A proline set within a helix stood out among the lysines, methionines and polar residues of the site on the target, an HTH marR-type domain-containing protein from Bacteroidota. The binder was an 89-residue minibinder. All structures were predicted by computer, and all outcomes were calculated from their interfaces rather than measured.

Target sequence: MNYDFIKDILDLVEEFEDQNVGLNKSTVTVEDFKKWISTNYEPQNLTAEPDWEGKEKGRSPESVINTLIVHMNRYAKSYSKSAIFGSDFSSQEDFIYLINLKAFGEIKKMDLIKKNVHEKPVGMQVINRLIAKGWVEQADSKTDKRSKVLKITEKGIQTLEGQMDKIRRATEIVTGDLTTNEKMELIRLLNKLNDFHRMIYDQNIESEYLLDKALKNIG

Starting binder: NEELEFLFEDADNFLENFKEDKDDEDWEENDVYDMVKFFIDKMNEVMEEAGFDVEEAAEEFGFSKDLSAEEQKEVFKKIIEEAKKKYKR

Structure prediction before any mutation:
């Protein structure tokens, strides 16, 4: 038994109780203590300004963020390529589209393409390939008969499920050694950026004008 | 070249679904041009270093934004046939 460690823990408990003098001590739980620790002893490194390549020469945070996003895209593609090696999948987009269709059931072609933030030709290339492989079928919408919807076939589900363990492993590797808290913060930040850019993407701005119109939205 | 074979298959898939894609309510007037241009550009990236300029061949076959959707499809068929011939050499 390590008495010095136990004494240190008891000192923390005493500090917790002293700061919560208004609490009913008969109702204090281990979960209350855990929450107090998380709030009062969060690592300061999460708030420290990070270092980055070229910082001493004035390289902007925006420049570094852009570079790292590009690198992460390339890493993710490499792991996905390995995860589908020897399978019937041609690219990671094949299984991403199937995963979306499995999750949502029926979806219009254009909505699926927009969900993946693709340009129409890129998305149609993928969709046409998935239809040709028999993994996706096209049908008339039950709510709008002029509209076509996509759904995953039984063959598509079986093909996807046969590869899901490797795909899941690739996803796990992409997040590397991030802690759970770091993953949650990264999701929050990426969602914030995704929401900002989605509003611009939904405007369907031609590439020639995209930069100028996007800059006006910043302000 | 595995990338080029996939591009040829994807191009054939586009041509097979041409009528159904064209009739979709979300299909815009220039979408056929955009699809054909997309394939021309992708094939050109792969084939130019091998000595075949896909974009130049497309111009020789009359590819332009002014063609009807059906004319663009027919020109694209010619471009694909020519690219496949050069690939097999």
């Amino acid at each position: 038994m390590n008495y010095d460690f136990i004494k240190d823990i008891l000192d923390l408990v005493e500090e917790f109780e002293d700061q919560n003098v208004g609490l009913n001590k008969s109702t204090v739980t281990v979960e209350d203590f855990k929450k107090w620790i998380s709030t009062n002893y969060e690592p300061q490194n999460l708030t420290a300004e990070p270092d980055w390549e070229g910082k001493e020469k004035g390289r902007s945070p925006e420049s570094v963020i852009n570079t790292l996003i590009v690198h992460m895209n390339r890493y993710a593609k490499s792991y996905s390529k390995s995860a589908i090696f020897g399978s019937d999948f041609s690219s990671q987009e094949d299984f991403i589209y199937l995963i979306n269709l499995k999750a949502f059931g029926e979806i219009k072609k254009m909505d699926l393409i927009k969900k993946n933030v693709h340009e129409k030709p890129v998305g149609m290339q993928v969709i046409n390939r998935l239809i040709a492989k028999g993994w996706v079928e096209q049908a008339d919408s039950k709510t709008d008969k002029r509209s076509k919807v996509l759904k995953i076939t039984e063959k598509g589900i079986q093909t996807l499920e046969g590869q899901m363990d490797k795909i899941r492993r690739a996803t796990e590797i992409v997040t590397g050694d991030l802690t759970t808290n770091e993953k949650m913060e990264l999701i929050r930040l990426l969602n914030k950026l995704n929401d900002f850019h989605r509003m611009i993407y939904d405007q369907n701005i031609e590439s020639e004008y995209l930069l100028d119109k996007a800059l006006k939205n910043i302000g | 070249n595995e990338e080029l074979e996939f591009l040829f298959e994807d191009a054939d898939n586009f041509l097979e679904n041409f009528k159904e894609d064209k009739d979709d309510e979300d299909w815009e007037e220039n979408d056929v041009y955009d699809m054909v241009k997309f394939f021309i550009d992708k094939m050109n990236e792969v084939m130019e270093e091998a000595g075949f300029d896909v974009e130049e061949a497309a111009e020789e076959f009359g590819f332009s934004k002014d063609l009807s959707a059906e004319e663009q499809k027919e020109v694209f068929k010619k471009i694909i046939e020519e690219a496949k011939k050069k690939y097999k050499r």

The binder met the target with its first two helices and the loop between them. Each step mutated the working design, the best so far, and was compared with it. Residues are the binder's unless identified as the target's.

## Step 1: positions 19, 27 and 32

Together, p.Lys19Glu, p.Trp27Leu and p.Val32Gly were predicted to be damaging. In the loop, Trp27 had rested against target Met124, whereas the smaller leucine met target Met110. Positions 19 and 32 made no lasting target contact before or after. Losing the broad indole ring may have mattered, as may placing a flexible glycine in helix 2.

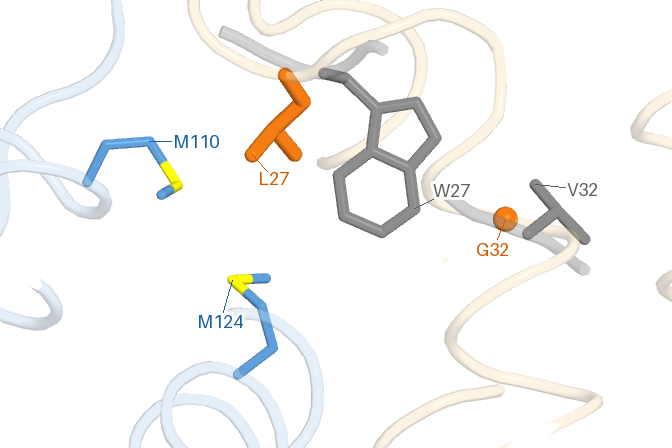
Binder p.Trp27Leu and p.Val32Gly with target Met110 and Met124; in close-ups, old side chains are gray, new ones orange and target residues blue. Here and below, any dashes link polar atoms that lie close in one sampled model; a bond that most other predictions lack is treated as absent in the text.

## Step 2: position 28

The mutation p.Glu28Gln was predicted to be neutral and was not kept. Both loop side chains only grazed target Lys120, suggesting that the negative charge contributed little.

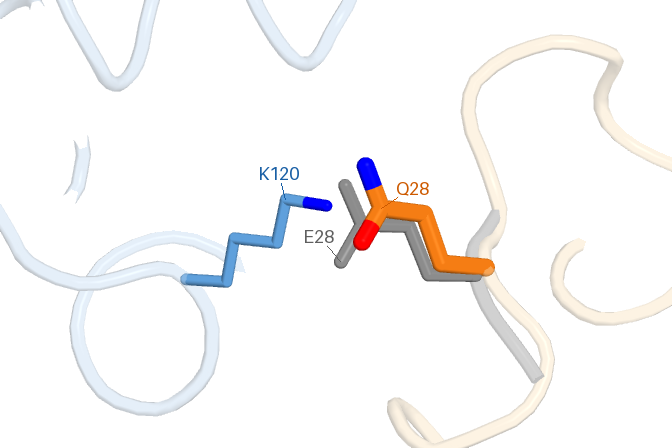
Binder p.Glu28Gln with target Lys120.

## Step 3: positions 17 and 25

Predicted affinity decreased with p.Asn17Asp and p.Glu25Arg. In helix 1, aspartate lost asparagine's hydrogen bond to target Asn128. In the loop, arginine replaced a repulsion from target Asp144 with a salt bridge, but lay against the like-charged target Arg146. Either mutation could have been responsible.

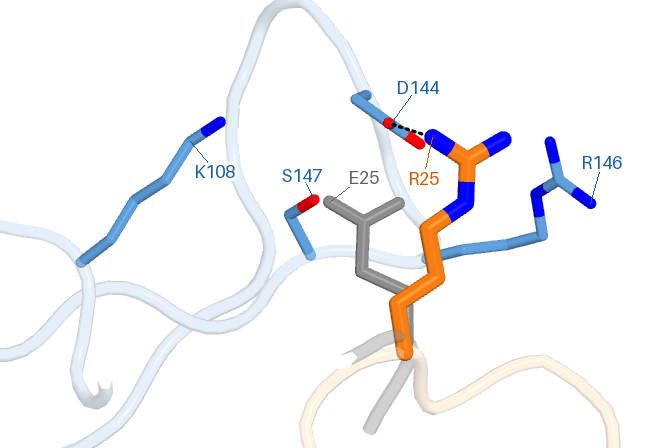
Binder p.Glu25Arg with target Lys108, Asp144, Arg146 and Ser147.

## Step 4: positions 20 and 26

The pair p.Glu20Val and p.Asp26Lys was predicted to destabilize the complex. Valine in helix 1 could not keep glutamate's hydrogen bond to target Gln138. Lysine in the loop gave up a salt bridge to target Lys108 and contact with target Met110, gaining a backbone hydrogen bond to target Lys120. The binder also shifted, and Asn13 and Asn17 lost their hold on target Asn128.

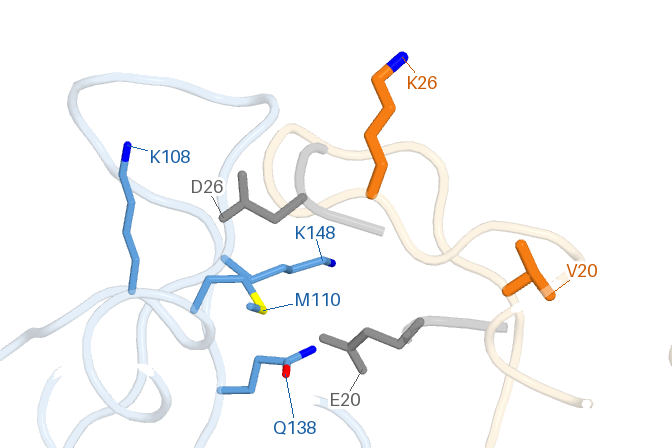
Binder p.Asp26Lys and p.Glu20Val with target Lys108, Met110, Gln138 and Lys148.

## Step 5: position 26

On its own, p.Asp26Gly was predicted to be tolerated, without improvement, so the starting binder remained the working design. Glycine lost the same contacts as Lys26 had and made the same backbone hydrogen bond. The salt bridge to target Lys108 thus appeared dispensable, and its loss alone was unlikely to explain step 4.

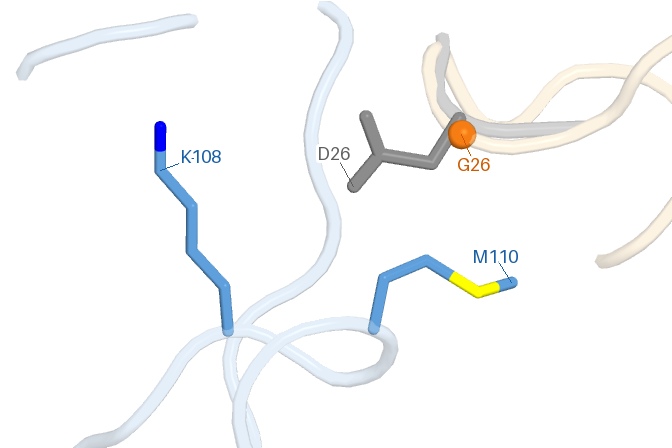
Binder p.Asp26Gly with target Lys108 and Met110.

## Step 6: positions 25 and 35

Combining p.Glu25Asp and p.Met35Gln was predicted to be advantageous, and both were carried forward. The shorter Asp25 remained near target Asp144 but gained a salt bridge to target Lys108 and a hydrogen bond to target Ser147. In helix 2, Met35 had lain against target Pro121 and Met124; glutamine kept the proline contact and hydrogen-bonded to its backbone. These polar gains may have outweighed the loss of Asn17's bond to target Asn128.

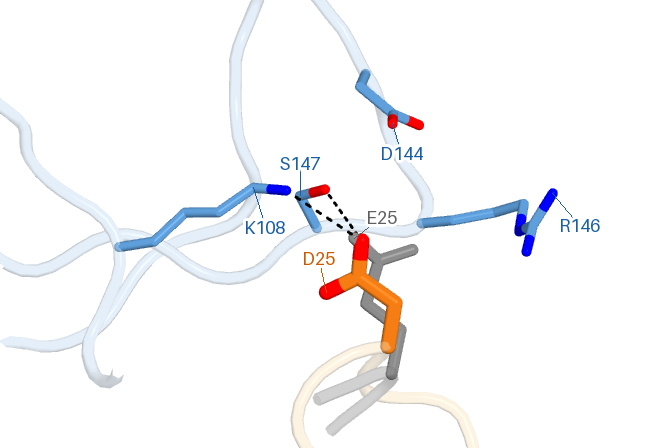
Binder p.Glu25Asp with target Lys108, Asp144, Arg146 and Ser147.

## Step 7: position 6

With p.Phe6Leu, the variant was expected to be a stronger binder, and it became the working design. Phenylalanine, early in helix 1, had touched target Ser90. Leucine kept that contact and added target Arg129, perhaps because a branched aliphatic group fitted better beside the arginine. Elsewhere, Glu2 formed a salt bridge with target Lys81 and Phe18 settled against target Met124.

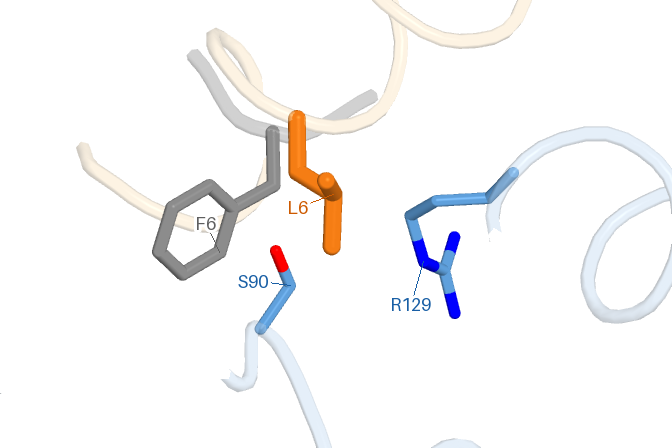
Binder p.Phe6Leu with target Ser90 and Arg129.

## Step 8: positions 13 and 38

The mutations p.Asn13Phe and p.Phe38Arg were predicted to be severely deleterious. Asn13 in helix 1 had hydrogen-bonded to the backbone of target Asn128, and Phe38 in helix 2 had covered target Pro121, Val122 and Gln125. The variant could not be placed reliably, so its contacts were unknown. A charge on that largely nonpolar patch was a plausible cause, as was a bulky ring replacing a hydrogen-bonding amide.

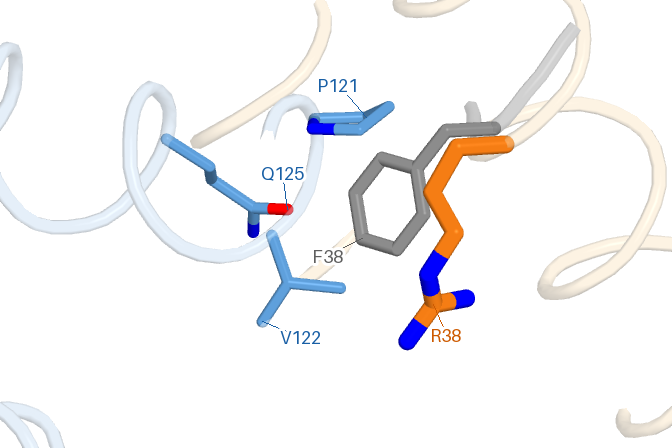
Binder p.Phe38Arg with target Pro121, Val122 and Gln125.

## Step 9: position 18

Predicted affinity was essentially unchanged by p.Phe18Met, which was not adopted. Methionine in helix 1 lost the ring's contact with target Met124 and only brushed target Asn128, so that contact seemed inessential.

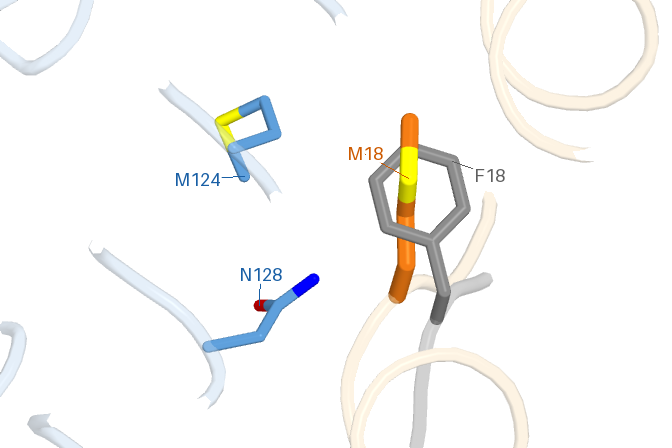
Binder p.Phe18Met with target Met124 and Asn128.

## Step 10: positions 31 and 38

Introducing p.Asp31Gln and p.Phe38Leu was predicted to destabilize the complex greatly. In helix 2, Gln31 reduced a salt bridge with target Lys120 to a hydrogen bond. Leu38 reached the same target residues as phenylalanine, though probably with less surface, and Asp10 lost its hydrogen bond to target Gln125. The costs of the lost charge and the lost ring could not be separated.

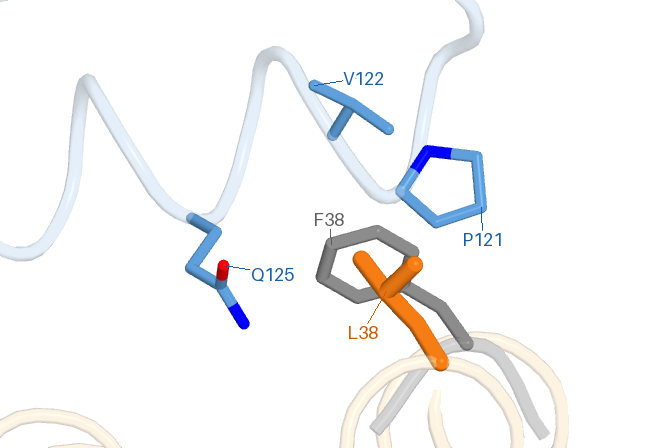
Binder p.Phe38Leu with target Pro121, Val122 and Gln125.

## Step 11: position 18

A variant carrying p.Phe18Leu was expected to be a weaker binder. Leucine made no persistent target contact. Methionine had also left target Met124, yet without penalty, so that loss did not explain the result. Leucine's shape may have supported the binder's helices less well.

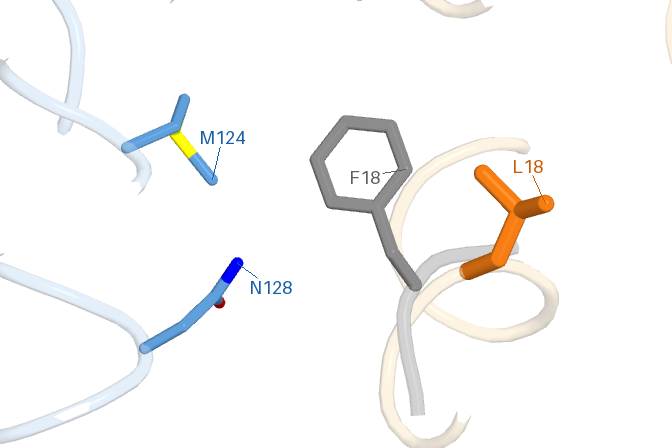
Binder p.Phe18Leu with target Met124 and Asn128.

## Step 12: positions 21, 25 and 28

Predicted affinity increased with p.Asp21Asn, p.Asp25Ala and p.Glu28Asn, and all were retained. Asp21, late in helix 1, had only skimmed target Gln138 and Lys148. Asparagine, which both donates and accepts hydrogen bonds, linked target Lys109, Asn128 and Gln138.

Ala25 gave up the bonds to target Lys108 and Ser147 but nestled against target Arg146, with a hydrogen bond between their backbones. Asn28 had no stable target contact, while Asn17 regained its bond to target Asn128. No single mutation could be credited.

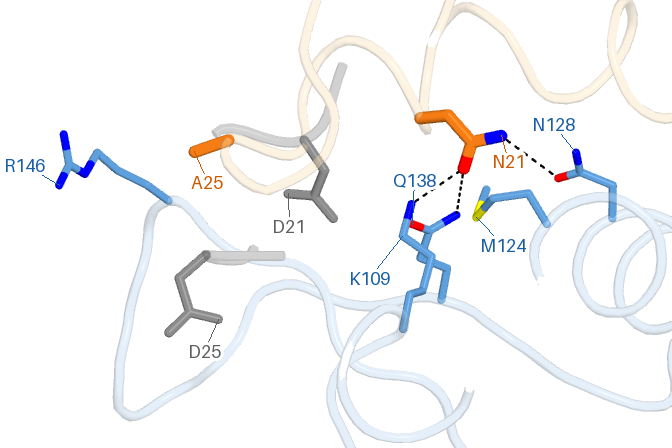
Binder p.Asp21Asn and p.Asp25Ala with target Lys109, Met124, Asn128, Gln138 and Arg146, the old binder superimposed on the new pose.

## Step 13: position 7

The mutation p.Leu7Trp was predicted to be neutral and was set aside. The larger ring in helix 1 made fuller contact with target Gln125, but Leu6 left target Ser90, possibly cancelling the gain.

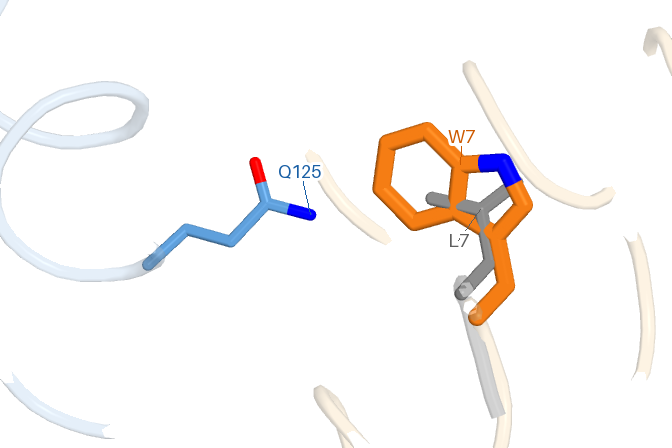
Binder p.Leu7Trp with target Gln125.

## Step 14: positions 14, 19 and 35

Jointly, p.Phe14Tyr, p.Lys19Glu and p.Gln35Trp were predicted to be highly damaging. In helix 1, position 14 stayed marginal to target Asn128 and position 19 stayed clear of the target. Trp35 lay against target Pro121 and Gln125 but lost the hydrogen bond to the proline backbone, while Asp26 lost its bond to target Ser147. Tryptophan was a likely contributor, although effects within the binder were also possible.

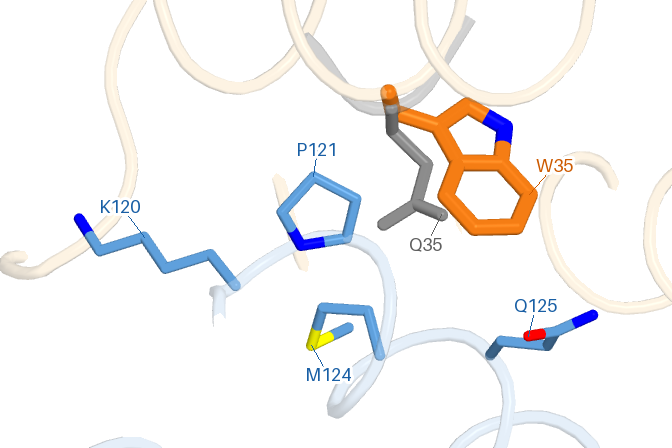
Binder p.Gln35Trp with target Lys120, Pro121, Met124 and Gln125.

## Step 15: positions 23, 27 and 38

Predicted affinity fell sharply with p.Asp23Tyr, p.Trp27Tyr and p.Phe38Ser. Asp23, ending helix 1, had made only glancing contact with target Arg146 and Lys148. No trustworthy binding arrangement emerged for the variant. Shrinking both aromatic residues may have removed too much nonpolar cover from target Pro121, Val122 and Met124.

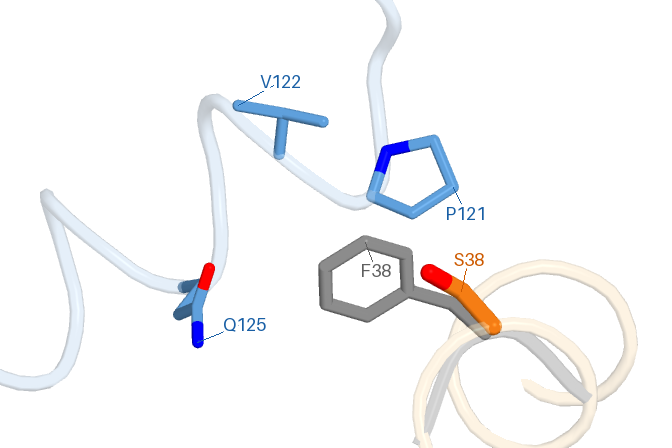
Binder p.Phe38Ser with target Pro121, Val122 and Gln125, the variant superimposed on the earlier design's pose.

## Step 16: position 17

The mutation p.Asn17Met was predicted to be tolerated but brought no gain, and it was not kept. Methionine exchanged the hydrogen bond to target Asn128 for close contact with that residue and target Ile131. Nonpolar packing apparently could substitute for the bond.

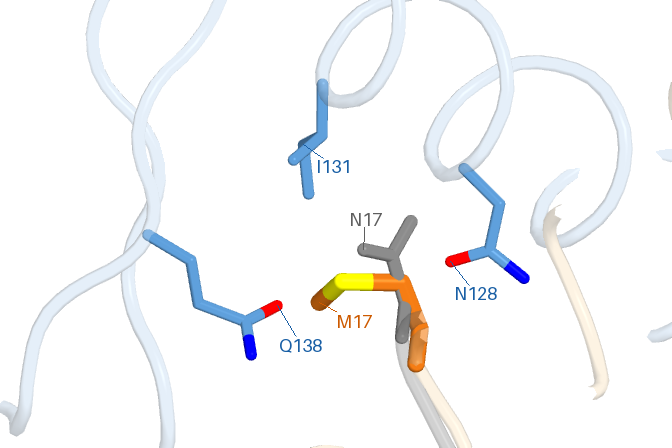
Binder p.Asn17Met with target Asn128, Ile131 and Gln138.

## Step 17: positions 20 and 24

The variant with p.Glu20Leu and p.Asp24Asn was expected to be a much weaker binder. Leu20 preserved contact with target Gln138. In the loop, Asp24 had formed a salt bridge with target Lys109 and a hydrogen bond to the backbone of target Lys148; asparagine lost both. Ala25 and Asp26 also released target Arg146 and Ser147, suggesting, without proving, that Asp24 anchored the loop.

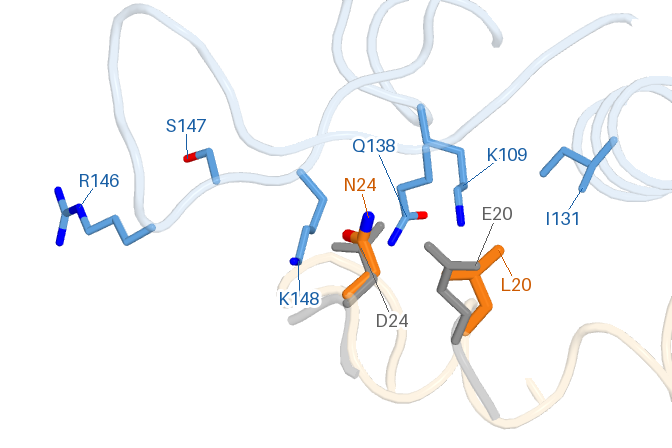
Binder p.Asp24Asn and p.Glu20Leu with target Lys109, Ile131, Gln138, Arg146, Ser147 and Lys148.

## Step 18: positions 21 and 35

Together, p.Asn21Asp and p.Gln35Trp were predicted to be strongly deleterious. Asp21 traded the amide's hydrogen-bond network for a salt bridge to target Lys109 and contact with target Met124. Trp35 again lost the bond to the backbone of target Pro121. Its presence here and in step 14 cast suspicion on tryptophan, but it was never tested alone.

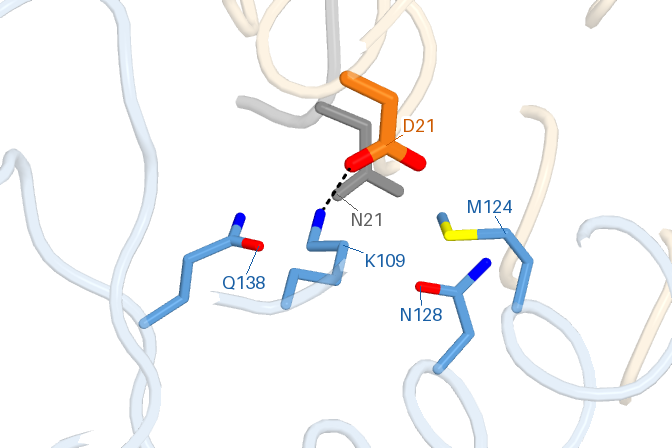
Binder p.Asn21Asp with target Lys109, Met124, Asn128 and Gln138.

## The final design and the target's preferences

The best design came from step 12 and differed from the start by p.Phe6Leu, p.Asp21Asn, p.Glu25Ala, p.Glu28Asn and p.Met35Gln. It was expected to be a much stronger binder, and its interface was predicted with confidence.

Final binder: NEELELLFEDADNFLENFKENKDDADWNENDVYDQVKFFIDKMNEVMEEAGFDVEEAAEEFGFSKDLSAEEQKEVFKKIIEEAKKKYKR

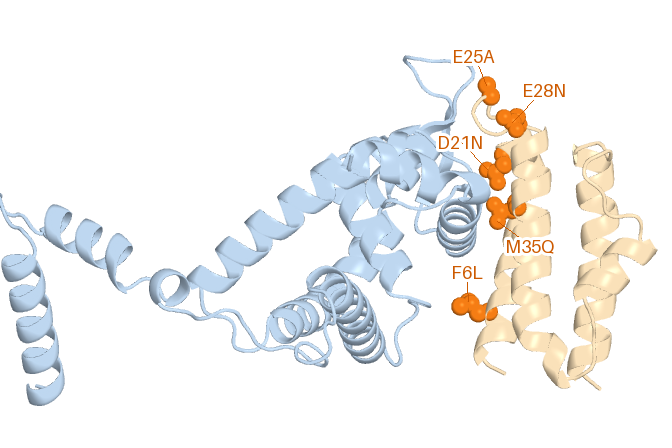
The whole final complex, with the target pale blue, the binder pale orange and side chains that differ from the start as orange spheres.

The predictions favored large aromatic residues over the target's nonpolar patch: Phe38 on target Pro121 and Val122, and Trp27 on target Met124. Around them, they favored acids facing basic residues, with Asp24 at target Lys109 and Asp31 at target Lys120; Asp10, never mutated, paired with target Arg129. Amides suited position 21, among target Lys109, Asn128 and Gln138, and position 35, at the backbone of target Pro121. A small Ala25 suited the approach to the backbone of target Arg146. These preferences were inferred from combined mutations, whereas the advantage of leucine over phenylalanine at position 6 was isolated.

Positions 7, 17, 26 and 28 each accepted a different side chain with little predicted effect. The predictions argued against leucine at position 18 and, less certainly, against tryptophan at 35, replacing Asn13, Glu20, Trp27 or Phe38, and neutralizing Asp24 or Asp31.